Engineer: A phenylalanine on a strand of the target, Plasmid stabilization protein, meets two helices of this 67-residue minibinder. What surrounds it?

Target: MLKYFLHPAAEKELSRIPLKEQGRIIEKLQELCRFSHPLQHQKVIKLGGKEYEEFRLRVGDYRIKFIFRKPSFIFITHVQHRQVGY

Starting binder: SSEAEEEIEELKAYVSEKLGDSEAGREFKKIAEEVRPELPLEEFAEVLKVLAPIYLEDFEEELEEEE

Predicted starting complex, target first:
């Protein structure tokens, strides 16, 4: 089972989101942690070009970036709204 | 294992020496305390190796933003 933890910057970003959406994001992170590897979740993709494994989880209009350290450690680095307006 | 315990203590000492009483140092200590009970000892040692450079980088950014 995976375990997630938040970097202070991500925690601050999350705290600025409406409480209902915060709860939805936390619920999806808990759902992610029921897997044994992040890529088993359909809304997770691996990001390329990094020295360490970095991934992104989509939750509605939000994107959660995290690193993964085998076998179970997830460290959330960013919680960001998708860019609106392009 | 005693090797993991030694690595953990060395990493904590190294980070404490570099970060001192900085915001990054306090946050590193807090996250280490939060993570420690959730992971086996050897996995925790490996996690500190990932966390330390992140918090050291945060400290460098604190110094740059002092202005």
């Amino acid at each position: 089972m995976l375990k997630y933890f938040l970097h202070p910057a991500a925690e601050k970003e999350l705290s600025r989101i409406p409480l209902k959406e915060q709860g939805r994001i936390i619920e999806k992170l808990q759902e992610l942690c029921r897997f044994s590897h992040p890529l088993q979740h359909q809304k997770v993709i691996k990001l390329g070009g990094k020295e360490y494994e970095e991934f992104r989880l989509r939750v509605g209009d939000y994107r959660i970036k995290f690193i993964f350290r085998k076998p179970s450690f997830i460290f959330i680095t960013h919680v960001q709204h998708r860019q609106v307006g392009y | 294992s005693s090797e993991a315990e030694e690595e953990i203590e060395e990493l904590k000492a190294y980070v404490s020496e570099k970060l001192g009483d900085s915001e990054a140092g306090r946050e590193f200590k807090k996250i280490a305390e939060e993570v420690r009970p959730e992971l086996p000892l050897e996995e925790f040692a490996e996690v500190l190796k990932v966390l330390a450079p992140i918090y050291l980088e945060d400290f460098e950014e604190e110094l740059e933003e002092e202005e």

Analyst: That is target F75, on a hydrophobic surface with F5, I67 and F73. Binder helices 2 and 3 cover it with I31, V35, V47, V50, L51, I54 and Y55. Every structure and effect here is predicted, with no binding measurements behind it.

Engineer: With that design as the current lead, what do E27G, E34R and V47I do?

Analyst: Predicted binding is weaker. In the lead, E27 rests on target P8, E34 grazes target F5, and V47 meets target F73. The mutant has no reliable placement, so contacts cannot explain the loss.

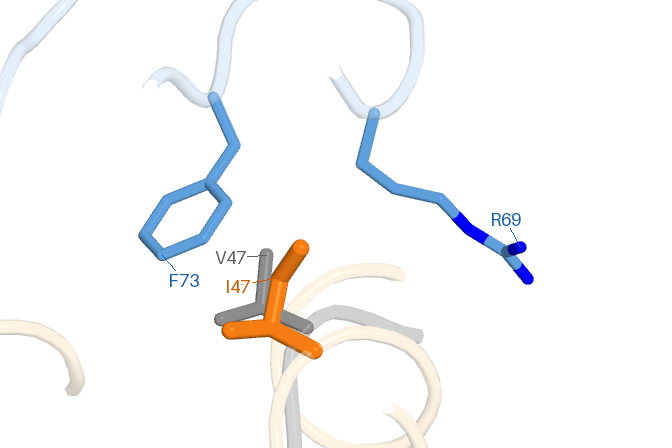
V47I beside target R69 and F73, with the old side chain gray, the new one orange and target residues blue. In every panel, a dashed line is a polar contact in that particular model; some don't hold up in repeat predictions, and the text doesn't count them.

Engineer: What about E34D, E43L, V47A and I54M?

Analyst: Predicted affinity decreases. Leucine cannot make E43's hydrogen bonds to target S72, and alanine offers target F73 less surface. Either could matter, but the binding geometry is uncertain.

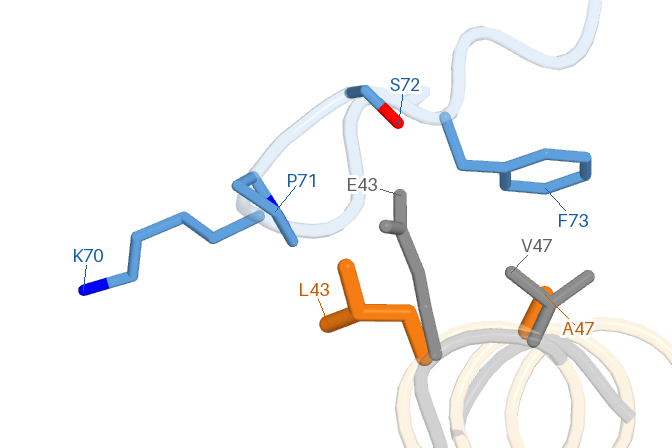
E43L and V47A laid onto the earlier pose, near target K70, P71, S72 and F73.

Engineer: And E34L, V50I, I54K and D58E?

Analyst: This is expected to be a weaker binder. It puts a charge where I54 touches target F75 and lengthens D58, which hydrogen-bonds to target H7. Without a dependable pose, these are only suspects.

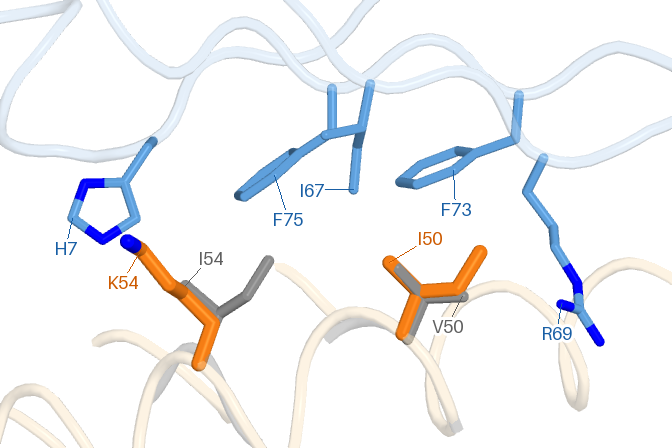
I54K and V50I on the earlier pose, with target H7, I67, R69, F73 and F75.

Engineer: How do E27K, E46M and V47L fare?

Analyst: Predicted binding weakens. Methionine cannot keep E46's salt bridge to target R69, a plausible cost, though the changes come together and the complex is unresolved.

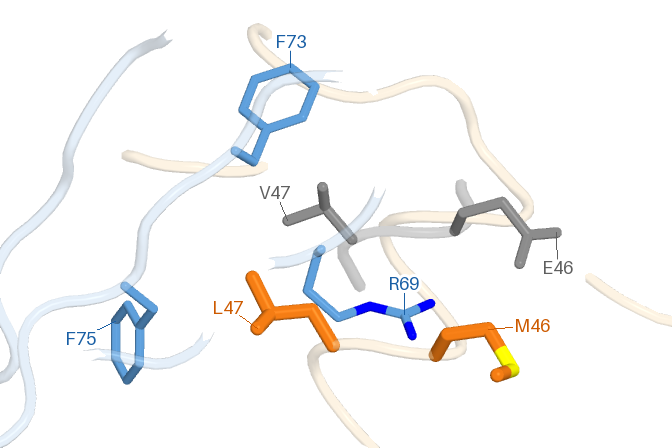
V47L and E46M with target R69, F73 and F75.

Engineer: What comes of I31M, I54Y and Y55W?

Analyst: Predicted affinity falls. All three original residues touch target F75, and their replacements may crowd it. No trustworthy pose confirms that.

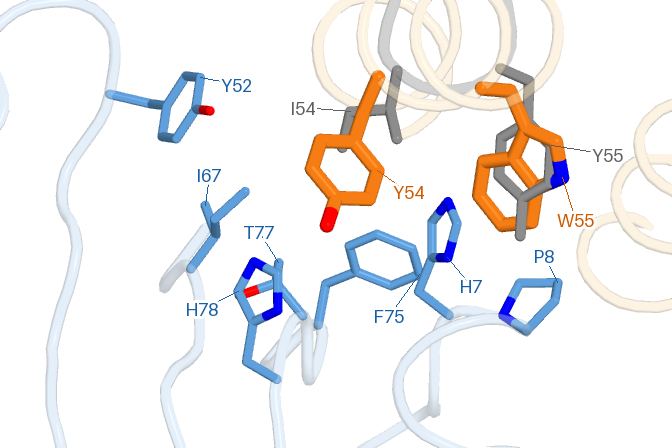
I54Y and Y55W with target H7, P8, Y52, I67, F75, T77 and H78.

Engineer: What about P53I alone?

Analyst: Predicted binding is stronger, and this becomes the current lead. The proline in helix 3 has no steady target contact, whereas isoleucine reaches Y52 on a target loop. Removing proline may also steady the helix by restoring a backbone hydrogen bond. Elsewhere, V47 gains target R69 and I31 loses target F5.

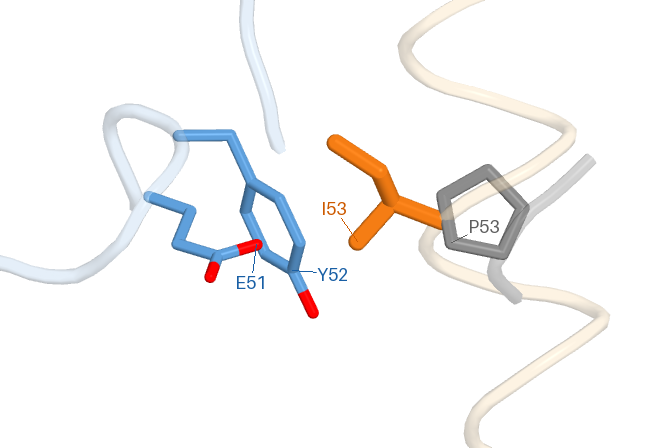
P53I beside target E51 and Y52.

Engineer: And I31V, E38A and Y55F?

Analyst: Predicted affinity increases greatly, and all three carry forward. V31 keeps target F75 and adds P8. A38 stays against target F5 but gives up the salt bridge to K3. F55 touches target H7 and F75 as the tyrosine does, so the hydroxyl seems dispensable. Binder K30 gains a salt bridge to target E11, while E34 leaves target F5. Smaller side chains may let the helices seat better, but no single change can take the credit.

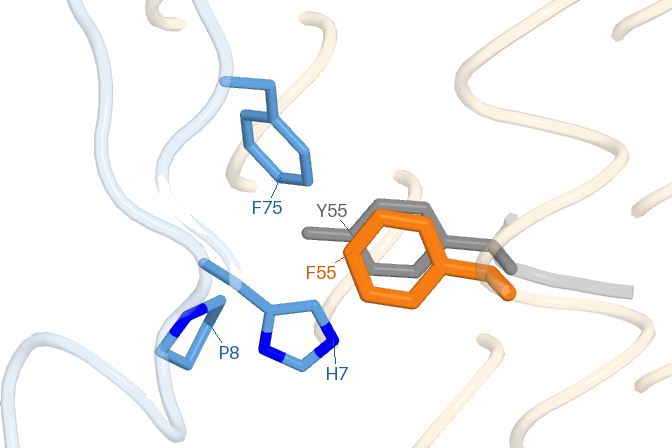
Y55F with target H7, P8 and F75.

Engineer: What do A24S, K29R and I54V do?

Analyst: This mutant is expected to be a stronger binder and becomes the current lead. Positions 24 and 29 have no steady target contact before or after. I54 touches target Y52, I67 and F75, while valine keeps only Y52, so the contacts do not explain the gain.

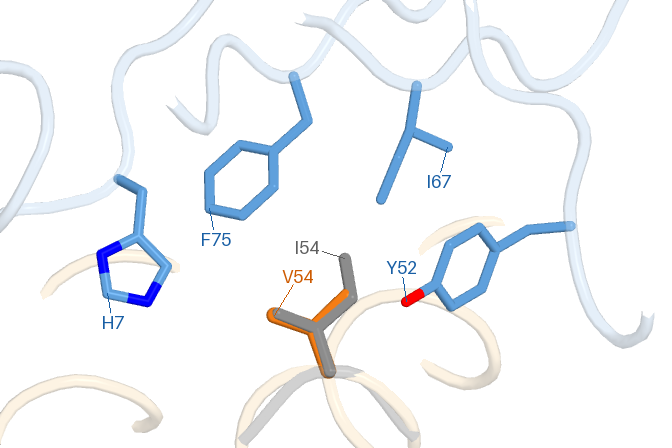
I54V with target H7, Y52, I67 and F75.

Engineer: How about V50M, L51E and F55R?

Analyst: Predicted binding is much weaker. In the lead, L51 covers target F73 and F75, and F55 covers target H7, P8 and F75. Burying charges there is probably costly, although the mutant's position is undetermined.

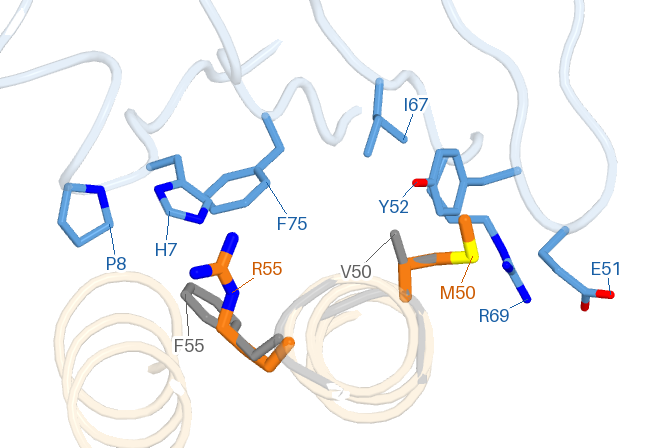
V50M and F55R on the earlier pose, with target H7, P8, E51, Y52, I67, R69 and F75.

Engineer: And E27N, V31K and V47Y?

Analyst: Predicted affinity drops sharply, and no clear arrangement emerges. Lysine brings charge to V31's place against target P8 and F75, and tyrosine may be too large for V47's place against target F73.

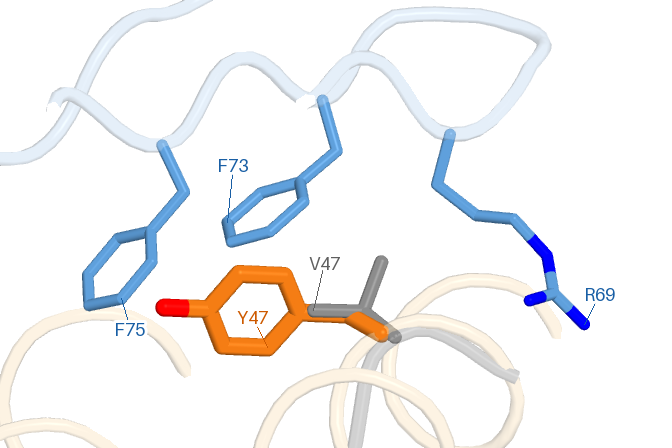
V47Y on the earlier pose, near target R69, F73 and F75.

Engineer: What does E27V do by itself?

Analyst: It is expected to be a far weaker binder. E27 lies against target P8. Valine is shorter, branched near the backbone and less favorable in helices, so it may fit poorly there. With no credible pose, the cause stays open.

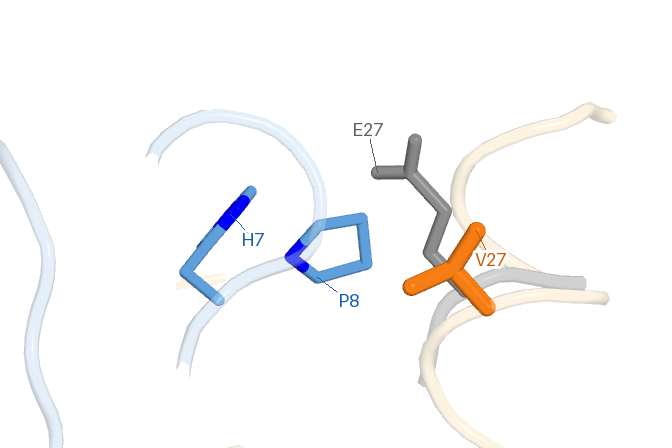
E27V on the earlier pose, beside target H7 and P8.

Engineer: What about E34W, V35I and E43V?

Analyst: Predicted binding is far weaker. Valine cannot supply E43's hydrogen bonds to target S72, and the other changes add bulk near target F5. The placement is too uncertain to separate these effects.

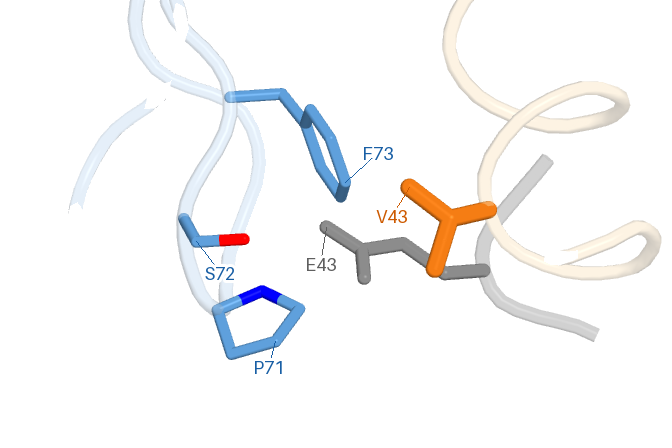
E43V with target P71, S72 and F73.

Engineer: How do E27L, V31L, I53A and E57Y fare?

Analyst: Predicted affinity decreases steeply. In the lead, I53 touches target E51 and Y52, and E57 hydrogen-bonds to that tyrosine. The changes may loosen this hold and disturb packing at target P8, but the new contacts cannot be read reliably.

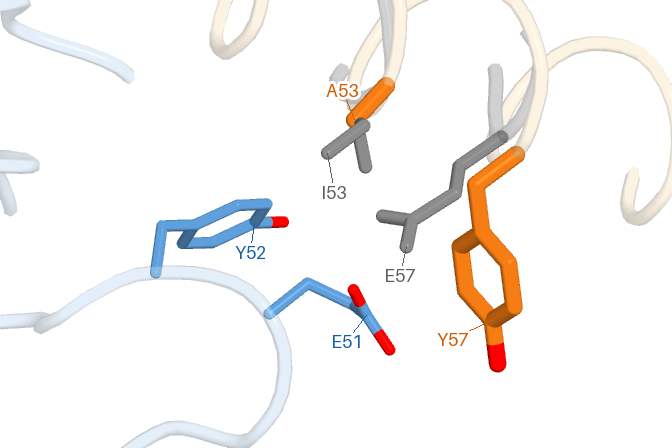
E57Y and I53A on the earlier pose, with target E51 and Y52.

Engineer: And K30R, E43H and V54T?

Analyst: This is expected to bind much more weakly. R30 keeps the salt bridge to target E11. H43 trades the hydrogen bonds with target S72 for one to the K70 backbone. T54 shifts from target Y52 to F75, bringing a hydroxyl toward an apolar surface. Binder A38 also loses its backbone hydrogen bond to target K3. Positions 43 and 54 seem the likelier causes.

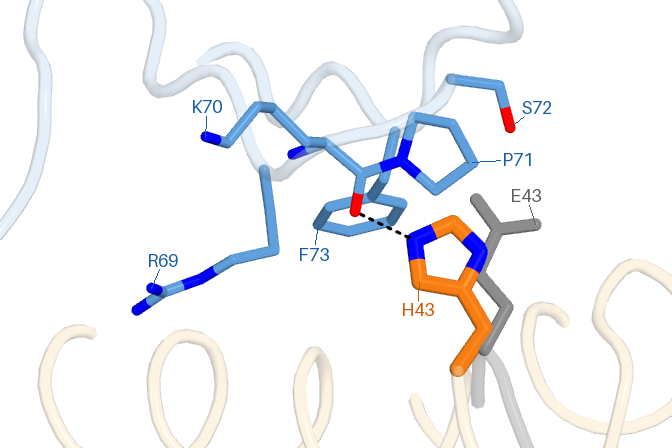
E43H with target R69, K70, P71, S72 and F73.

Engineer: What happens with V54F alone?

Analyst: Predicted binding is much weaker. Valine touches only target Y52, while phenylalanine also reaches H7, F75 and T77. However, V50 loses target I67, F55 loses target P8, and E43 loses its bond to the target S72 backbone. The ring appears to gain its contacts by displacing the rest of the interface.

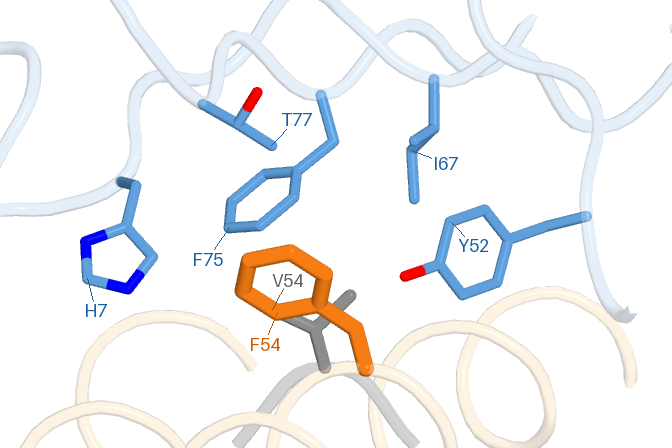
V54F with target H7, Y52, I67, F75 and T77.

Engineer: How about V47R, F55L and E57K?

Analyst: Predicted affinity falls greatly, with no settled pose. Arginine puts a long, charged chain where valine meets target F73, leucine removes the ring against target H7, P8 and F75, and lysine replaces target Y52's hydrogen-bond partner. Any of these could contribute.

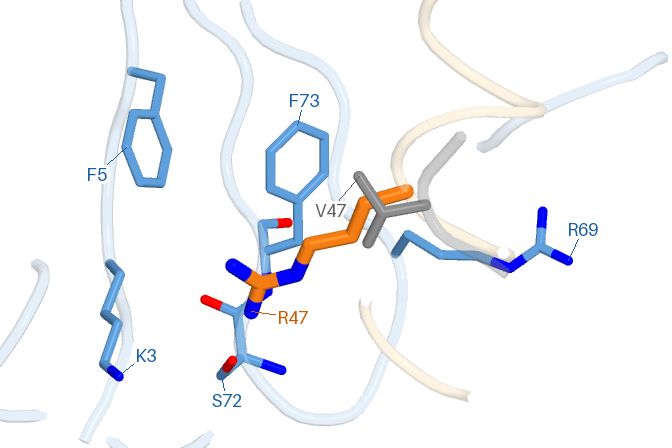
V47R on the earlier pose, with target K3, F5, R69, S72 and F73.

Engineer: And E23R, K30R, L41V and E67Q?

Analyst: Predicted affinity increases, making this the current lead. R30 retains lysine's salt bridge to target E11 and adds packing against P8. The other positions have no steady target contact, though they could act through the fold. K30R also appears in the mutant with E43H and V54T, which casts further suspicion on those two.

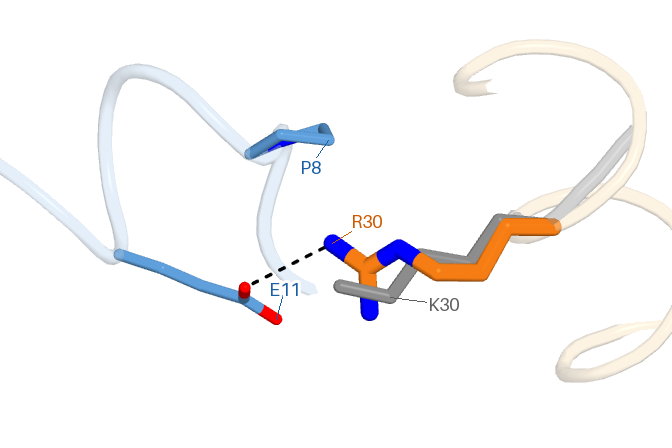
K30R beside target P8 and E11.

Engineer: What do E27N, E34D, V54I and E57R do?

Analyst: Predicted binding is essentially unchanged, so the current lead stays. N27 still meets target P8, suggesting asparagine is not the main problem in the mutant with V31K and V47Y. D34 avoids E34's closeness to the negative target E11 but only grazes F5. I54 adds target I67 and F75, while V50 loses I67. R57 swaps the hydrogen bond to target Y52 for a salt bridge to E51. Gains and losses may cancel.

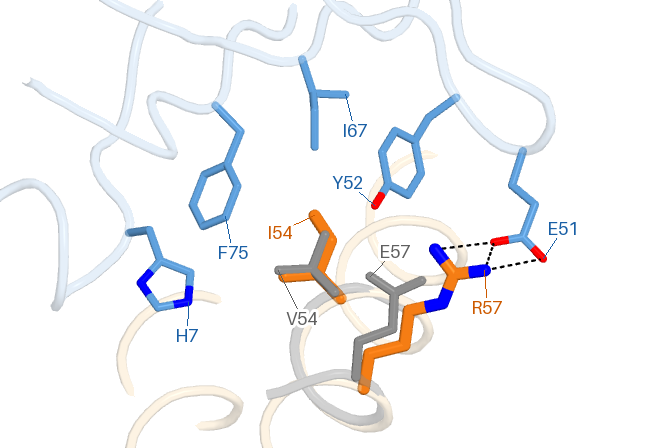
V54I and E57R with target H7, E51, Y52, I67 and F75.

Engineer: Which design is best overall?

Analyst: The one carrying E23R, A24S, K29R, K30R, I31V, E38A, L41V, P53I, I54V, Y55F and E67Q. Its interface is confidently modelled, and its predicted binding is far stronger than the starting design's.

Its sequence: SSEAEEEIEELKAYVSEKLGDSRSGREFRRVAEEVRPALPVEEFAEVLKVLAIVFLEDFEEELEEEQ

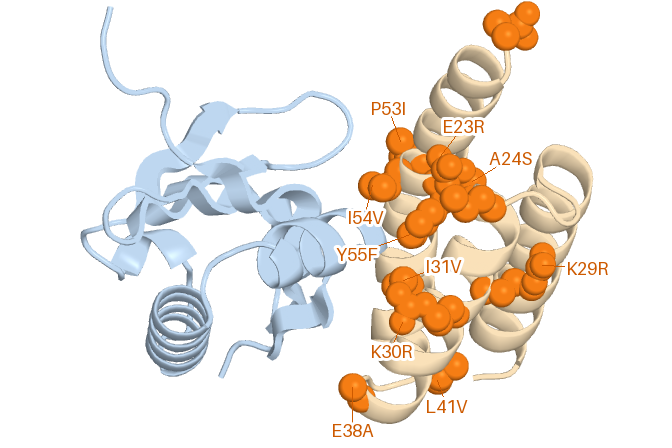
The final complex, with the target pale blue, the binder pale orange and side chains that differ from the start as orange spheres.

Engineer: What does this target want from a binder?

Analyst: The predictions favor compact hydrophobic side chains over the target's F5, I67, F73 and F75: binder V31, V35, A38, V47, V50 and L51, plus the ring of F55. At target Y52, they favor isoleucine at binder position 53 and valine at 54, where isoleucine is also tolerated.

Around that core, they favor keeping polar partners: R30 for target E11, E43 for target S72, E46 for target R69, E57 for target Y52 and D58 for target H7. Position 27 suits glutamate or possibly asparagine.

The clearest things to avoid are valine at 27 and phenylalanine at 54, since each alone sharply lowers predicted affinity. Charge or extra bulk in the core also looks unfavorable, though that evidence comes from combined changes.